Biochemist: The target is a Dopa 4,5-dioxygenase from Pezizomycotina: MSDPSLYTYPSPLEGYQNLPALPDERNDDGKSFKNPQTGVKSKAYSEFTSPIDNGVRGGFDVHIYFLQSDEGQTKFAKELWERIRREFPELRIYQPWDKPIGPHYTGMFEVNLFTPEQFGAFVPWLVINRGPLSALVHPNTGDDIRDHSQLATWMGEPLPVNLALLRRFLKSKA

The starting design is a 70-residue minibinder: MTLEELMKAFGFSEDQVEDVLKAAKKFGKEKSLIKILEAFKADEEEMPTEEVVQFATWFLYHGGDDDDNQ

Co-folded model of the target and the binder:
Amino acid sequence: MSDPSLYTYPSPLEGYQNLPALPDERNDDGKSFKNPQTGVKSKAYSEFTSPIDNGVRGGFDVHIYFLQSDEGQTKFAKELWERIRREFPELRIYQPWDKPIGPHYTGMFEVNLFTPEQFGAFVPWLVINRGPLSALVHPNTGDDIRDHSQLATWMGEPLPVNLALLRRFLKSKA
Amino acid sequence: MTLEELMKAFGFSEDQVEDVLKAAKKFGKEKSLIKILEAFKADEEEMPTEEVVQFATWFLYHGGDDDDNQ
């Protein structure tokens, strides 16, 4: 049984206690804040950080869904799939499935993202170019239930994901 | 049980058994799929045949991270 109440949220300031006060000064626009000058960029620019497990599947999965009985969506999805392969030949991409497969209730194809550079290029491009299709972006952390629920980000309308199947699969590995 | 026997117990058609066996041998995932399907069969909740077919296909083509280490 999937129950979001079983997940907790650590403080975003965990590990950041006992630091000097942040500046209250604003930039020239009078609205945005100036930030401390640390001299270093976040590690997140160069690598996916814990708890993301950037292994054989990459750090993030992107699932692009289409209603397989809708000829327009199916055509769009297959054209988008081809366009992604032409635009991003370096990305790992899988075949479109025109019926439910695994935990996915509609037609779907998947792209894996292995670096922040890939994520930073592909995700905004997909926001603009996905047309009517919904997309799920989720990390790979080793907790598949949390990855597909609490840690999921949706473009467009969110769709159901068969978490019961994922639980059953994970149980089979125990 | 053999993978073929398990699939028949779940109600796979003859064509579905053939397709899954071929894919399982191609990707070297036969032993892993047997273990998973045995666990599904032991579960108290029944799974519709088509859901098991869709899972097996997914596992063979995408869900093989653990099997790549076998």

Where do they meet?

Structural biologist: The binder's third and fourth helices, and the loop between them, lie against a target helix bearing L165, R168, F169 and S172, and against target loops that include Y94, W97 and P100 to P103. Every structure and every gain, loss or tie here is a computational estimate. Each variant is built on and compared with the template, the best design so far.

Biochemist: What's the verdict on the binder change I36->N?

Structural biologist: Predicted to be detrimental. I36, on the third helix, rests against the target's F169. With asparagine there is no reliable pose, so new contacts can't be read, but a polar amide is probably a poor substitute beside that ring.

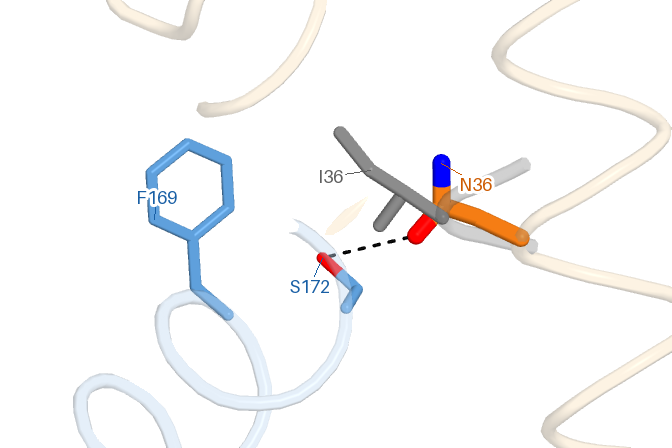
I36->N near the target's F169 and S172, with the old side chain gray, the new one orange and target residues blue. The close-ups each come from a single predicted structure, whose polar contacts are dashed; only those that persist from model to model count as bonds in the text.

Biochemist: Does I36->R + E46->K + M47->E + Q54->F compromise recognition?

Structural biologist: Yes, severely, in the prediction. In the template, I36 meets the target's F169 and Q54 its P100, while M47 leans on its R168 and E46 grazes it. The variant has no dependable placement. Putting charges at two greasy contacts may be responsible, but no change is isolated.

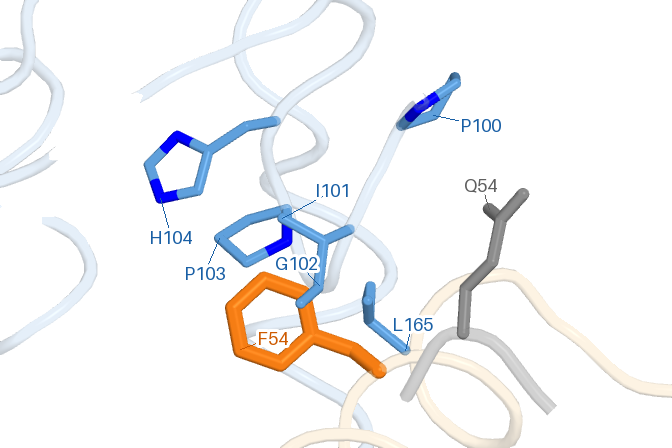
Q54->F, laid onto the template's pose, near the target's P100 to H104 and L165.

Biochemist: Is F40->W + Y61->R + D66->S an improvement over the template?

Structural biologist: No, it's a large predicted step backward, with the binding position left uncertain. F40 lies against the target's R168 and F169, Y61 against W97, and D66 pairs with K173. A bulkier ring, a lost aromatic contact and a lost salt bridge could each contribute.

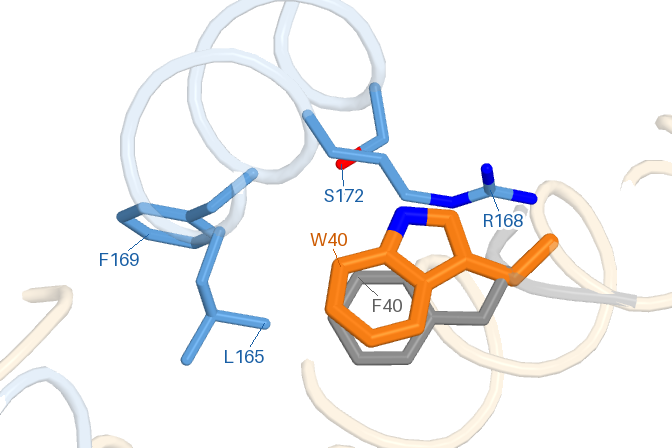
F40->W beside the target's L165, R168, F169 and S172.

Biochemist: Does T57->Q improve binding, or is it a liability?

Structural biologist: Neither; it's predicted to be neutral. On the fourth helix, threonine and glutamine both lie against the target's W97, so the longer side chain apparently adds little. The template keeps T57.

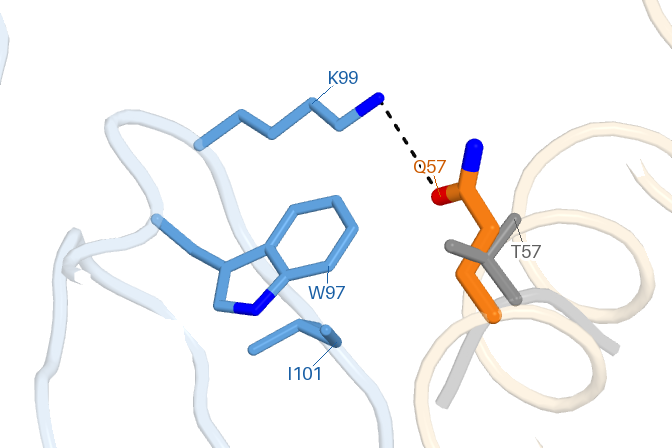
T57->Q near the target's W97, K99 and I101.

Biochemist: Where does E45->K + E46->F + F55->W + Y61->F land relative to the template?

Structural biologist: Far below it, by the prediction, and without a trustworthy pose. E45 forms a salt bridge and a backbone hydrogen bond with the target's R168, which lysine might repel. Tryptophan could also crowd the spot where F55 meets the target's L165 and F169. Neither can be separated from the changes at 46 and 61.

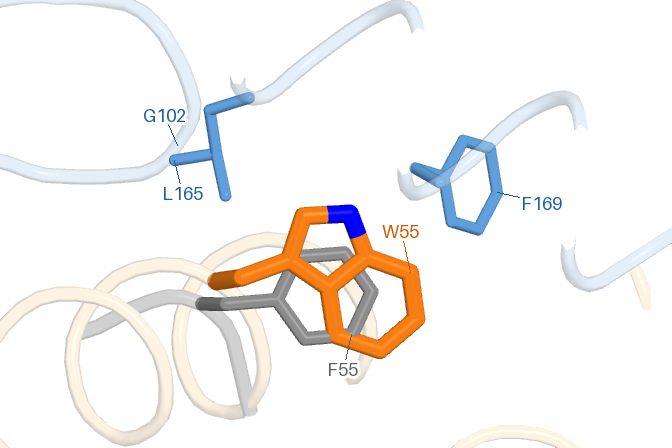
F55->W beside the target's G102, L165 and F169.

Biochemist: How would E51->Q change the interaction?

Structural biologist: It's expected to weaken it. E51, on the fourth helix, hydrogen-bonds to the target's N162, and the variant can't be placed with confidence. Glutamine is nearly the same size, which suggests the charged carboxylate matters, perhaps as a stronger acceptor.

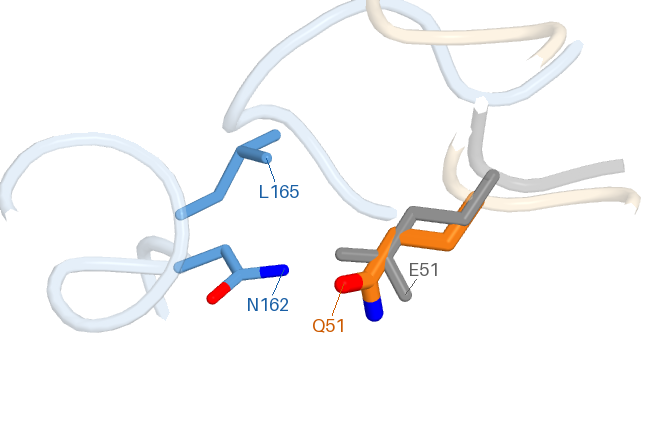
E51->Q near the target's N162 and L165.

Biochemist: Your verdict on F40->R + M47->D + Y61->R + D65->E?

Structural biologist: Detrimental in the model, with no settled pose. F40 and M47 both lie along the target's R168, Y61 touches W97, and D65 has no steady partner. Charges replace three packing side chains, which plausibly costs nonpolar contact.

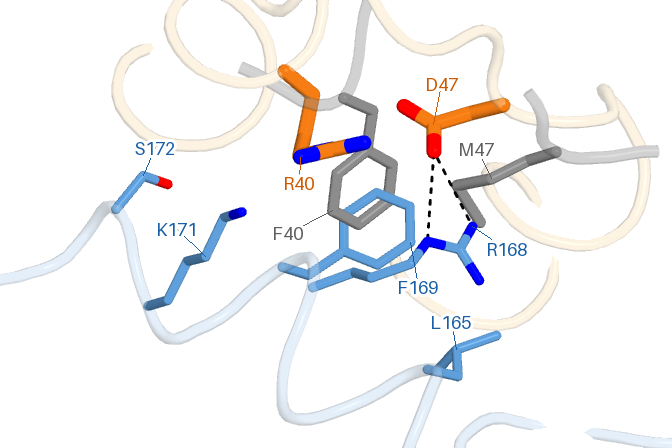
F40->R + M47->D near the target's L165, R168, F169, K171 and S172.

Biochemist: Does F40->Y + M47->Y + E51->R compromise recognition?

Structural biologist: Yes, predicted recognition suffers badly, and the docking is uncertain. The tyrosines bring bulk and hydroxyls to positions beside the target's R168, while arginine removes the carboxylate that bonds to its N162. That last loss fits the glutamine result, though the tyrosines may share the blame.

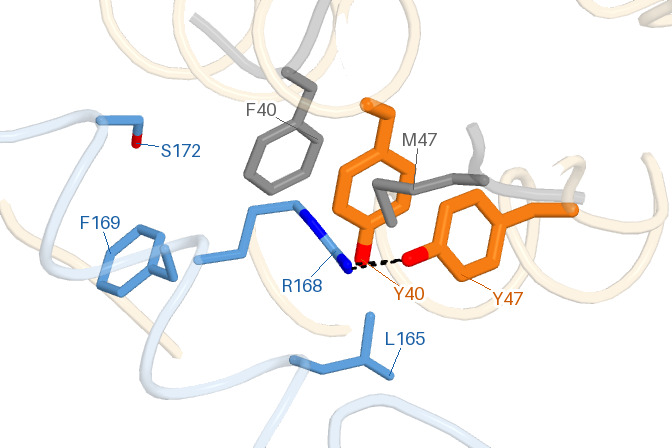
F40->Y + M47->Y beside the target's L165, R168, F169 and S172.

Biochemist: Is D43->M an improvement over the template?

Structural biologist: Yes, a predicted improvement. D43, in the loop between the helices, makes a salt bridge with the target's R168. Methionine gives that up and lies along R168, K171 and S172. Arginine and lysine have hydrocarbon stems that a flexible nonpolar side chain can cover, and the binder's E45 still pairs with R168, which may explain why the trade pays. This becomes the template.

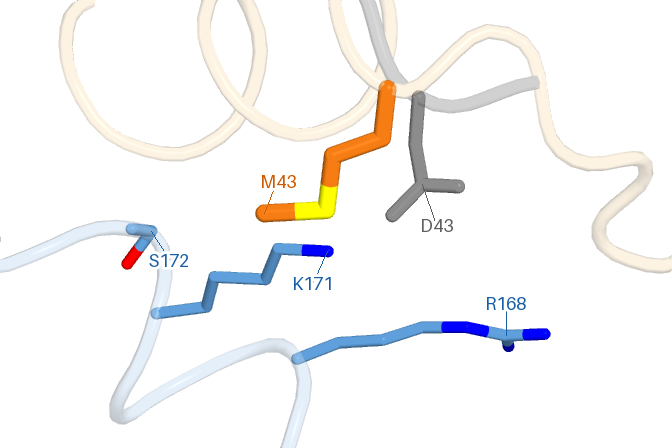
D43->M beside the target's R168, K171 and S172.

Biochemist: Does M47->R + F55->L + F59->M + Y61->K help binding, or is it a liability?

Structural biologist: It's a serious predicted liability, with no credible pose. F55 and F59 both press on the target's F169, and both lose their rings. Positive charges also replace M47, beside the target's R168, and Y61, beside its W97. Any of these could hurt.

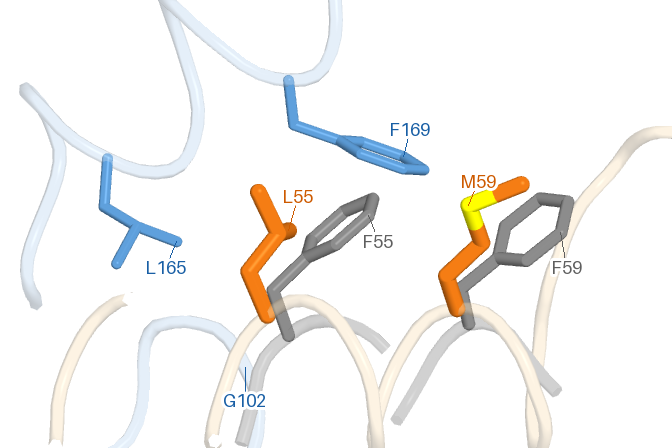
F55->L + F59->M near the target's G102, L165 and F169.

Biochemist: Where does I36->V + E45->M + M47->E + F55->L land?

Structural biologist: Far below the template in the prediction, again without a reliable placement. I36 and F55 shrink beside the target's F169, while its R168 loses the E45 salt bridge and the M47 packing. Moving the acid to 47 evidently doesn't rescue this combination.

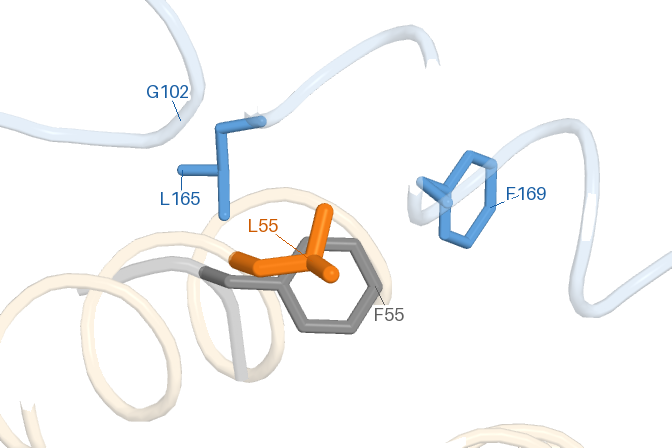
F55->L beside the target's G102, L165 and F169.

Biochemist: How would F59->M alone change the interaction?

Structural biologist: It's predicted to weaken it greatly. F59 sits against the target's F169, and methionine yields no convincing pose. Since methionine is also hydrophobic, I infer that the ring's shape or aromatic character matters.

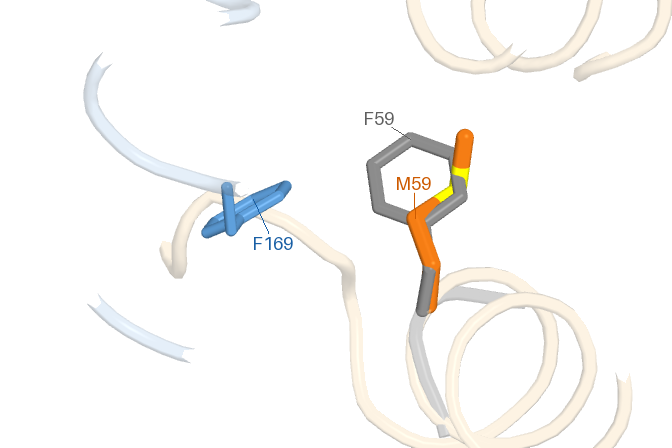
F59->M next to the target's F169.

Biochemist: And the verdict on T57->Q + Y61->I + H62->Y + G63->R?

Structural biologist: Strongly beneficial, as predicted binding goes. All four are on the fourth helix. Y62 keeps the histidine's contact with the target's Y94 and hydrogen bond to W97, and also reaches E110. G63 has no steady contact, whereas R63 lies against the target's R57 and F169 and forms a salt bridge with D144, despite the nearby positive charges of R57 and K173.

I61 still touches the target's W97, while Q57 only brushes W97 and I101. Elsewhere, the binder's W58 gains the target's L166, and its D66 pairs with the target's R57. The added reach at 62 and 63 is a plausible cause, especially as T57->Q alone is neutral, but neither is isolated. All four enter the template.

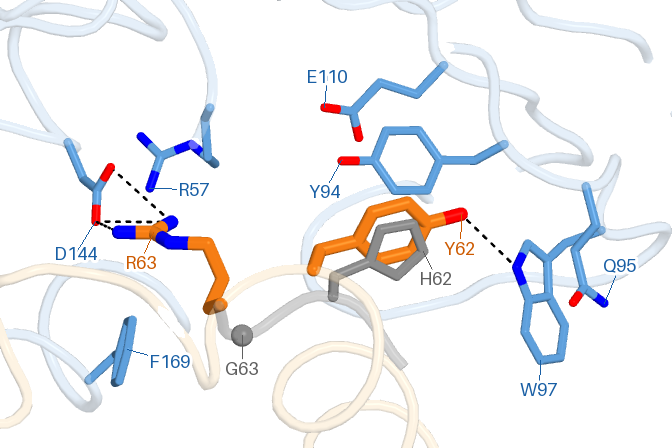
H62->Y + G63->R among the target's R57, Y94, W97, E110, D144 and F169.

Biochemist: Does D65->I compromise recognition?

Structural biologist: Yes, it's predicted to be heavily compromised, with no dependable pose. D65, in the binder's acidic tail, only grazes the target's V56, so its contacts don't explain the loss.

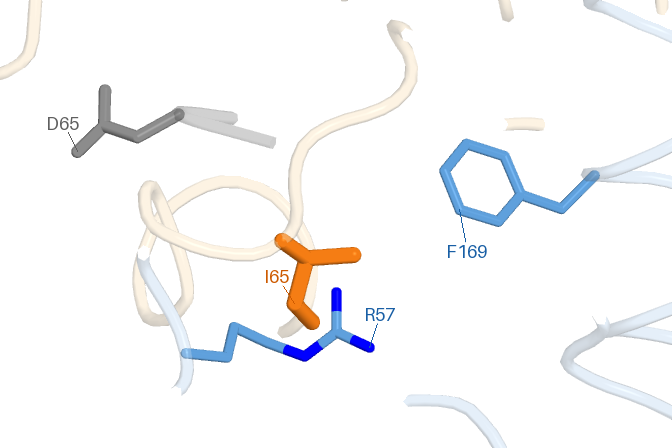
D65->I, laid onto the template's pose, near the target's R57 and F169.

Biochemist: Is K22->E + K29->L + Q54->W an improvement over the template?

Structural biologist: Yes, predicted binding improves. Positions 22 and 29, on the second and third helices, have no steady target contact before or after. Q54 touches the target's P100 and makes a backbone-to-backbone hydrogen bond with G102. W54 keeps both and spreads onto I101 and Y105, and the binder's Q57 now settles against I101. A broad ring suits that nonpolar loop surface, so tryptophan is the likeliest contributor, though the other changes could act indirectly. All three are kept.

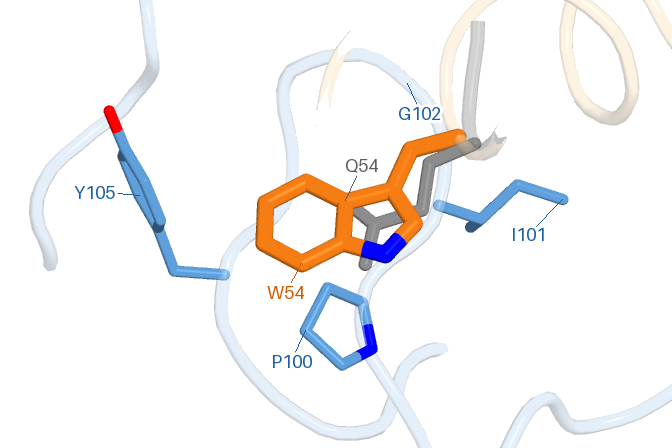
Q54->W beside the target's P100, I101, G102 and Y105.

Biochemist: Which design is best overall?

Structural biologist: That one, which has a confidently modelled interface and is predicted to bind far better than the start: MTLEELMKAFGFSEDQVEDVLEAAKKFGLEKSLIKILEAFKAMEEEMPTEEVVWFAQWFLIYRGDDDDNQ

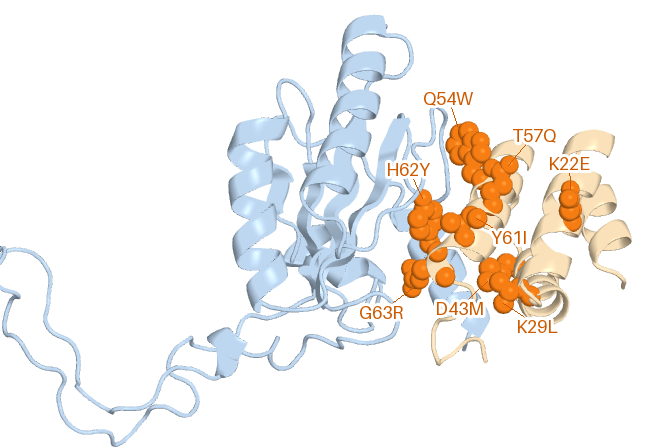
The final complex, with the target pale blue, the binder pale orange and side chains that differ from the start as orange spheres.

Biochemist: So what does this target want from a binder?

Structural biologist: The predictions favor a nonpolar cluster around the target's F169, made of the binder's I36, F40, F55, W58 and F59. Single changes support a hydrophobic side chain at 36 and the ring at 59; the others are inferred from contacts and combined changes. Along the target's R168, they favor methionines at 43 and 47, with an acid at 45. They also favor glutamate at 51, facing its N162.

As parts of successful combinations, they favor a large aromatic at 54 on the target's P100 loop, tyrosine at 62 by its Y94 and W97, and arginine at 63 reaching its D144. The tail's D66 and D68 complement the target's R57 and K173. The predictions argue against polar or smaller side chains around F169, losing the carboxylate at 51, and isoleucine at 65, however little that position seems to touch.